A histidine on a helix of aminoglycoside N(6')-acetyltransferase type 1 was the landmark of this site, held between aromatic framework residues and a glutamate of the nanobody designed against it. Every structure and binding outcome described here came from computational prediction, and none was measured at the bench.

Target sequence: MTGSDEVVIREASKEDASLWCHLRLGLWSGDGRDAHGEAIARMLADREKGAGRTAFLAFVEGAACAFIELSLRQDYVNGCDTSPVAFIEGISVAEDFRRRGLAKALIEAACDWARSRGCTEIASDAALSNHTSHRMHLASGFEETERVVYFRRWV

Starting nanobody (VHH): QVQLQESGGGLVQAGGSLRLSCAASGYNFSSLELAWYRQAPGKEREFVAAIDDVGKTEYADSVKGRFTISRDNAKNTVYLQMNSLKPEDTAVYYCAATDLANAFGDPYWGQGTQVTVSS

This is the structural model for those sequences.
């Protein structure tokens, strides 16, 4: 099974938009395909203007099967000591491709991107009650830094 | 789209046992990590046990040796066998499902079932 072990990770381009949209629908199924297509177009346009946004796709046997979306955050980021930091906005691995190290490989690509942008920290967050995400963050080389409580008042 | 329904809660004497069930519908059960959480009045929801898609289990320290999580993929059901129950185990127990394809995504939650352990 030689083809199933070949993994290519590369920065997403506009030619990837349809495949990327399909993967986003798997992650954020509450939004429609048109909304995801518009979000992708905006991210690509922002990246072209030099905004700190990008995505990486993972391909196995030529099929796009995973992605990570990244931003640079210039303001204070909870749990970080520097600015700017890279931030993981989303990461997904298609069901048939789990347990092949794709999430870790995408995070390593994200770390390389962060370093290329002059960052020394990459950040993420997870809901306090999301034990699975906490475990996966730790397995990917993250450490928990702080827990925060949000308050809101309607006006 | 994903629905989780817990059952099997109730009132039990300390030292007793209960078995909770959680039936899932609306998605591919065999691809999920299933978990139980609990929430006592005035406390945060806490992790109890999880079982991944290949049957590997994890337990909170407070329940190790007393609770057993298991799954039946043919019935789309996850179970929590609770033995040697203590009053401290009194809580609403929630079933949770995480699609492992969504590595950092939020779990789907059930509505919860009350477990009350009397002394």

Residues are numbered sequentially along each chain, not by an antibody scheme. The histidine, target His131, lay against binder Tyr37, Phe47 and Glu58, while binder Glu33 and Glu58 formed salt bridges with target Arg135. In CDR2, Asp52 and Asp53 faced a target loop carrying Arg98 and Arg99. CDR1 reached target Glu95, and CDR3 ran between the His131 helix and the target strand from Ile91 to Val93. A script chose the mutations, and each step was made on the best design so far and compared with it.

With Leu100Ile, in step 1, the predicted association of nanobody and target deteriorated sharply. This CDR3 leucine had rested against target Arg98, and the isoleucine variant could not be placed on the target with confidence. Isoleucine has the same size but branches closer to the backbone, which the loop in its starting form may have accommodated poorly. The starting design was kept.

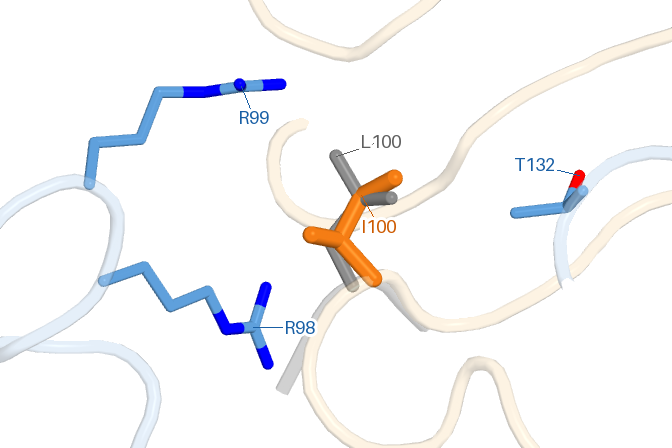
Binder Leu100Ile beside target Arg98, Arg99 and Thr132, with the old side chain in gray, the new one in orange and target residues in blue. Here and below, any dashes link polar atoms that lie close in one sampled model; a bond that most other predictions lack is treated as absent in the text.

As a variant of the starting design, Phe104Ile in step 2 was predicted to be a much weaker binder. The CDR3 phenylalanine had lain against target Ile91, Met136 and His137, spanning strand and helix. No reliable binding mode emerged with isoleucine, which is hydrophobic too but probably lacked the reach and flat face to fill that space. Phe104 stayed.

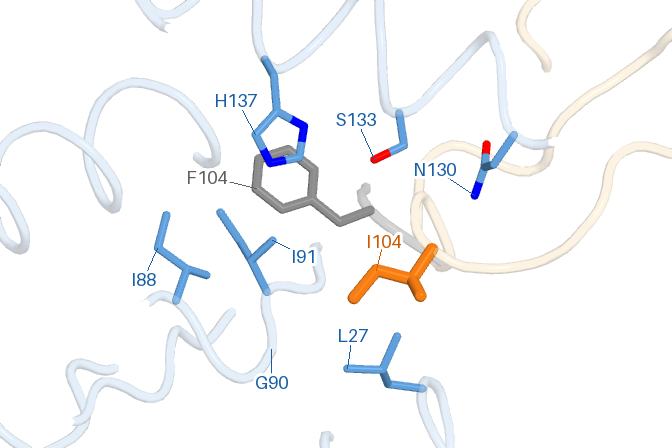
Binder Phe104Ile among target residues including Ile88, Ile91, Ser133 and His137.

Modelled binding, given Thr98Arg in step 3, dropped steeply. Thr98, near the start of CDR3, had sat against target Thr132, and the arginine left the arrangement of the complex uncertain. A long, charged side chain may have been too much for a spot where a short one met the target helix. The mutation was discarded.

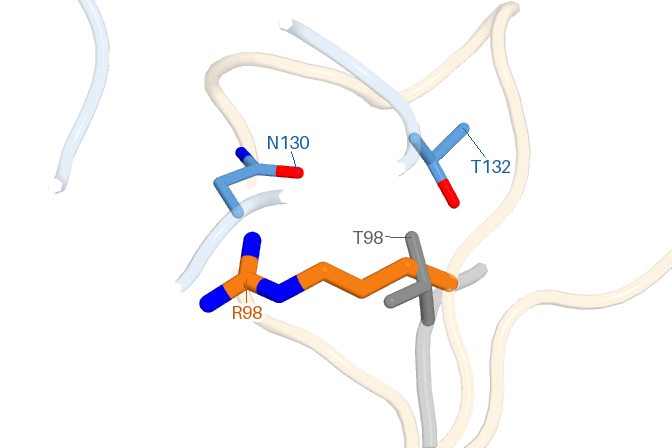
Binder Thr98Arg with target Asn130 and Thr132.

Step 4, Asn102Leu, seemed to hurt predicted binding badly. Asn102 in CDR3 had leaned on target Leu27, which might suggest a place for a hydrophobic residue, yet the leucine variant found no convincing position on the target. Asparagine readily adopts turn conformations that are costly for most residues, so it may have mattered for loop shape. It was retained.

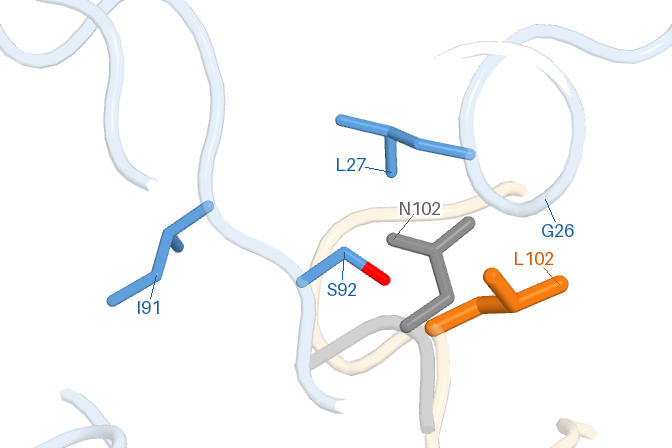
Binder Asn102Leu with target Gly26, Leu27, Ile91 and Ser92.

For computed binding to the target, Asp106Thr in step 5 was very harmful. This CDR3 aspartate had only grazed target Ala127 and Asn130, so its contacts did not explain why the variant lost a well-defined complex. A role in holding the loop's own conformation was one possibility. The aspartate was left in place.

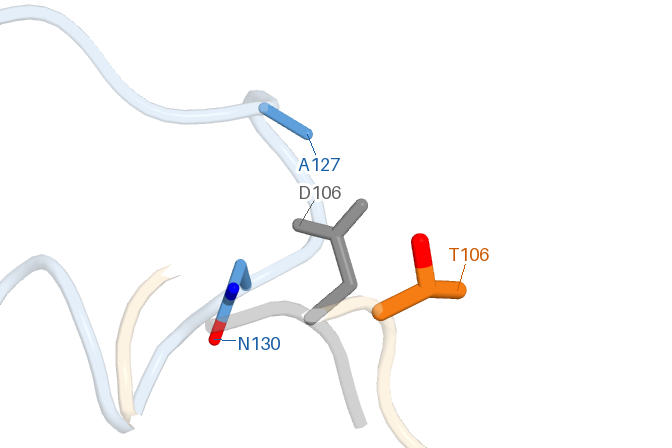
Binder Asp106Thr near target Ala127 and Asn130.

With Asn28Asp in step 6, the modelled association seemed to deteriorate, plainly though less severely than in the earlier steps. Asn28 in CDR1 had made a hydrogen bond to target Glu95, and the variant's placement was unreliable. Aspartate replaces an amide that can donate a hydrogen bond with a negative charge, which the glutamate would be expected to repel. The change was not adopted.

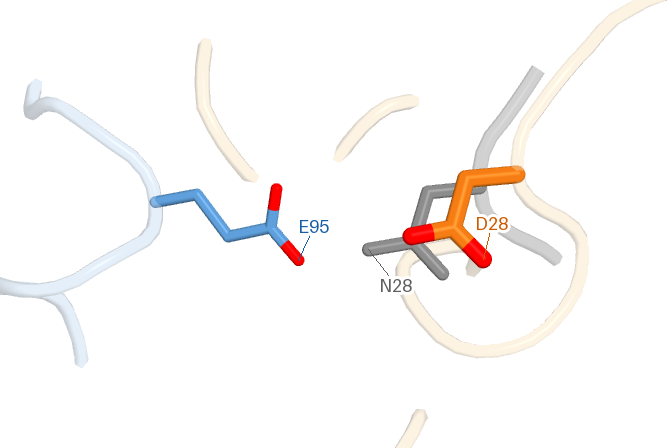
Binder Asn28Asp and target Glu95.

Leu100Phe, the step 7 variant, was computed to be a far weaker binder than the starting design. Leucine's contact with target Arg98 gave way to a complex too uncertain to interpret. Taken with step 1, this suggested that hydrophobicity alone was not enough at this position and that shape mattered, the ring perhaps being too bulky. The starting design remained the best so far.

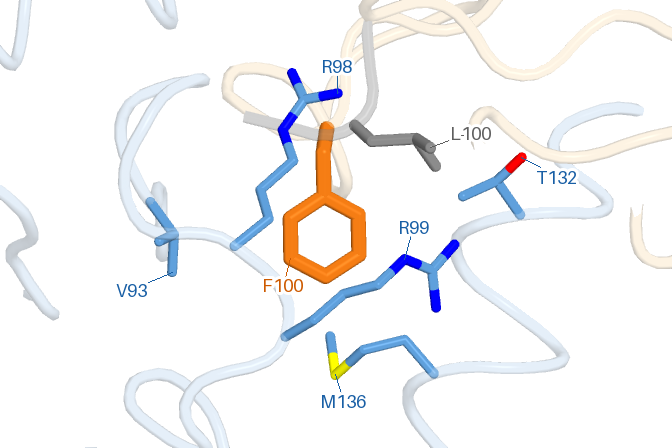
Binder Leu100Phe with target Val93, Arg98, Arg99, Thr132 and Met136.

Given Asn102His in step 8, predicted binding fell a long way. Where asparagine had touched target Leu27, histidine yielded no trustworthy docking. A polar ring had now fared as poorly as the nonpolar leucine, which pointed to asparagine's small size or backbone preferences more than to polarity alone. The mutation was set aside.

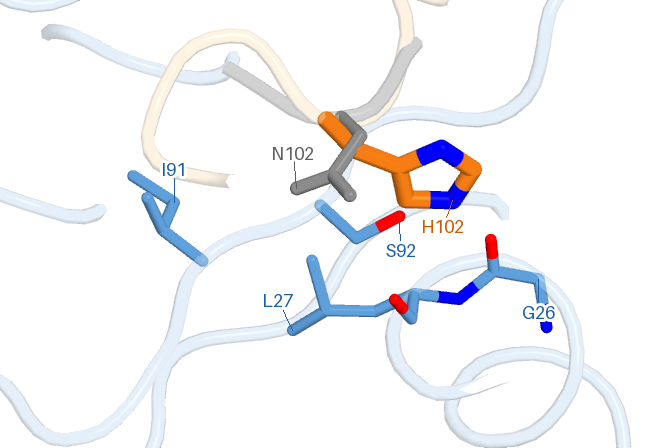
Binder Asn102His alongside target Gly26, Leu27, Ile91 and Ser92.

In step 9, Ser31Asp was classed by the prediction as strongly affinity-reducing. Ser31 in CDR1 had sat against target Glu95, and with aspartate the nanobody had no settled position. As in step 6, a carboxylate had been introduced next to that glutamate, making charge repulsion a likely cause. Serine was kept.

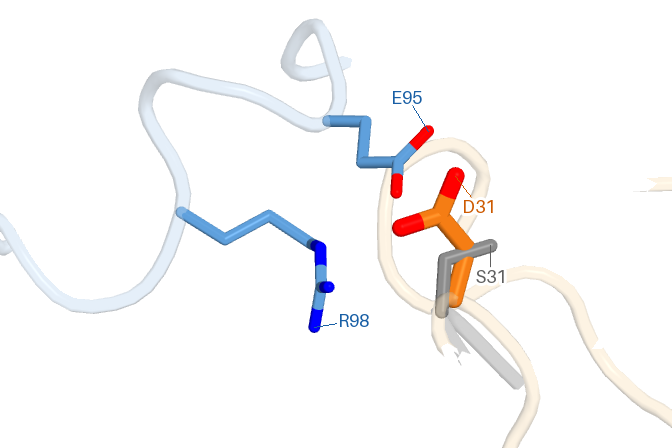
The binder's Ser31Asp variant laid onto the earlier design's pose, with target Glu95 and Arg98.

For predicted binding, Asp99Leu in step 10 was beneficial. The CDR3 aspartate had made no consistent contact with the target, and the leucine only brushed target Leu27. So light a touch hardly explained the gain, although removing a charge from a largely hydrophobic stretch of the loop may have contributed. The Asp99Leu variant became the best design so far.

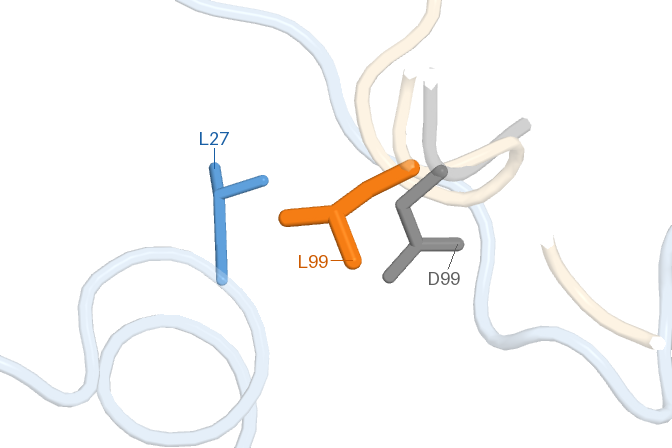
Binder Asp99Leu and target Leu27.

With Phe104Ser added to that design in step 11, the computed association deteriorated severely. The phenylalanine had still been lying against target Ile91, Met136 and His137, with its backbone hydrogen-bonded to target Ser133. The serine variant gave no dependable complex, presumably because a small polar group left that mostly nonpolar surface uncovered. Together with step 2, this argued for a large ring here, and Phe104 was preserved.

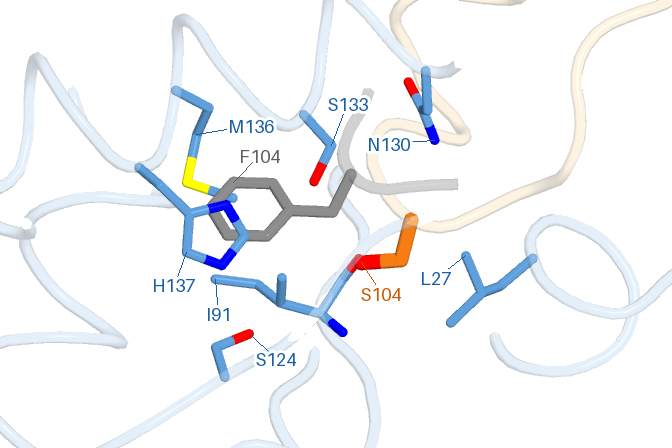
Binder Phe104Ser among target residues including Ile91, Ser133, Met136 and His137.

As a variant of the best design so far, binder Ala103Leu in step 12 was predicted to bind much more strongly. The CDR3 alanine had touched only target Met136. Leucine kept that contact and also reached target Ile91 and the target's own Ala103, while its backbone formed a hydrogen bond with the backbone of Ile91. Next door, binder Phe104 gained a contact with target Ile88. The larger side chain appeared to fill hydrophobic space that alanine had left empty, seating the loop more closely against the strand. Ala103Leu was carried forward with Asp99Leu.

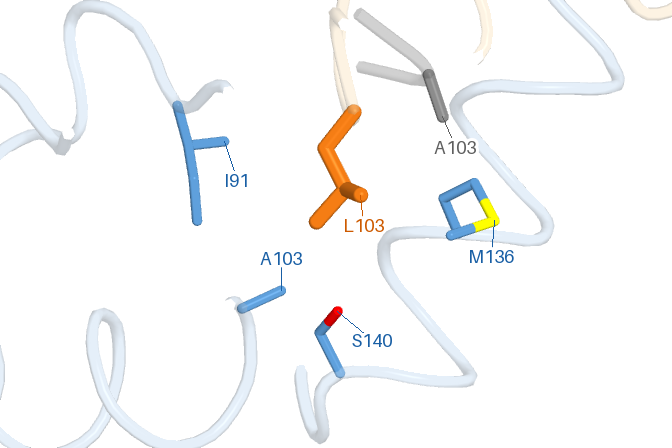
Binder Ala103Leu with the target's Ile91, Ala103, Met136 and Ser140.

Modelled binding rose when Leu100Ile was tried again in step 13, now on Asp99Leu + Ala103Leu. Leucine had rested on target Arg98 alone, whereas isoleucine lay against both target Glu95 and Arg98 and made a backbone hydrogen bond to the arginine. The same mutation had been predicted to do great harm in step 1, so its effect depended on the surrounding loop. The intervening mutations may have anchored CDR3 well enough for a beta-branched residue to fit, though the steps did not show which of them mattered. Leu100Ile joined the best design so far.

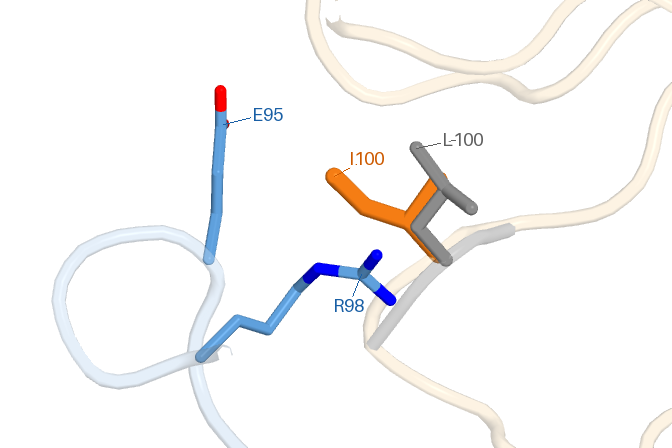
Binder Leu100Ile with target Glu95 and Arg98.

Step 14, Thr98Glu, seemed to hurt computed binding greatly. Threonine had remained against target Thr132, and the glutamate variant could not be positioned with any certainty. Since arginine had also done badly here, the sign of the charge was unlikely to be the issue. Excess length, or the cost of burying either charge, fitted both results. Thr98 stayed.

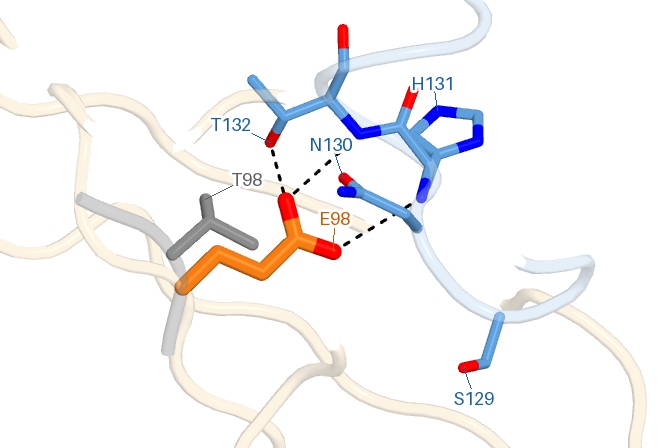
Binder Thr98Glu beside target Ser129, Asn130, His131 and Thr132.

Asn102Leu, repeated in step 15 on the updated loop, was classed as strongly affinity-reducing in the prediction. The asparagine had still been touching target Leu27, and leucine once more left the binding mode unresolved. Unlike Leu100Ile, this mutation was not rescued by the changes around it, consistent with a lasting role for asparagine in the loop's shape. It was dropped.

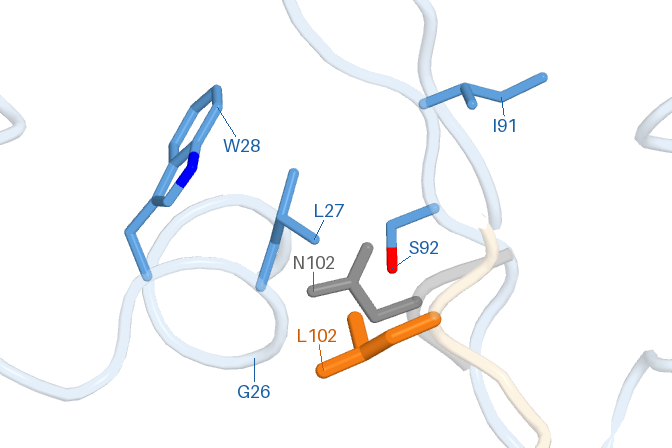
Binder Asn102Leu with target Gly26, Leu27, Trp28, Ile91 and Ser92.

The best design overall was Asp99Leu + Leu100Ile + Ala103Leu, which was predicted to bind far better than the starting nanobody and had a confidently modelled interface.

Final sequence: QVQLQESGGGLVQAGGSLRLSCAASGYNFSSLELAWYRQAPGKEREFVAAIDDVGKTEYADSVKGRFTISRDNAKNTVYLQMNSLKPEDTAVYYCAATLIANLFGDPYWGQGTQVTVSS

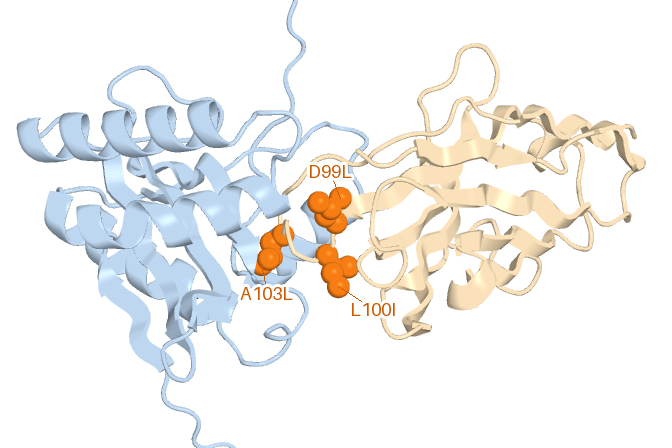
The whole final complex, with the target in pale blue, the binder in pale orange and the side chains that differ from the start as orange spheres.

Against this target, the predictions favored a CDR3 that filled the hydrophobic space between the Ile91 strand and the Met136 helix. That meant a leucine-sized side chain at binder position 103 and phenylalanine at 104, where the ring ended up against target Ile88, Ile91, Met136, His137 and Phe142. The backbone of binder Ala101 and Leu103 hydrogen-bonded to the target strand, and that of Phe104 and Gly105 to target Ser133 and Asn130. Leucine was preferred over aspartate at binder position 99, and isoleucine at 100 was favored only with Leu99 and Leu103 already in place.

Around that core, the best model kept acidic binder residues opposite the target's arginines, with Glu33 and Glu58 at Arg135 and Asp52 and Asp53 at the Arg98 and Arg99 loop, and it kept binder Tyr37 and Phe47 against target His131. None of these was tested by mutation. The predictions disfavored acidic residues at binder positions 28 and 31 near target Glu95, long charged side chains in place of Thr98, a phenylalanine at 100 in the starting loop, and smaller side chains at 104. They also favored keeping binder Asn102 and Asp106, which seemed to matter more than their modest contacts suggested.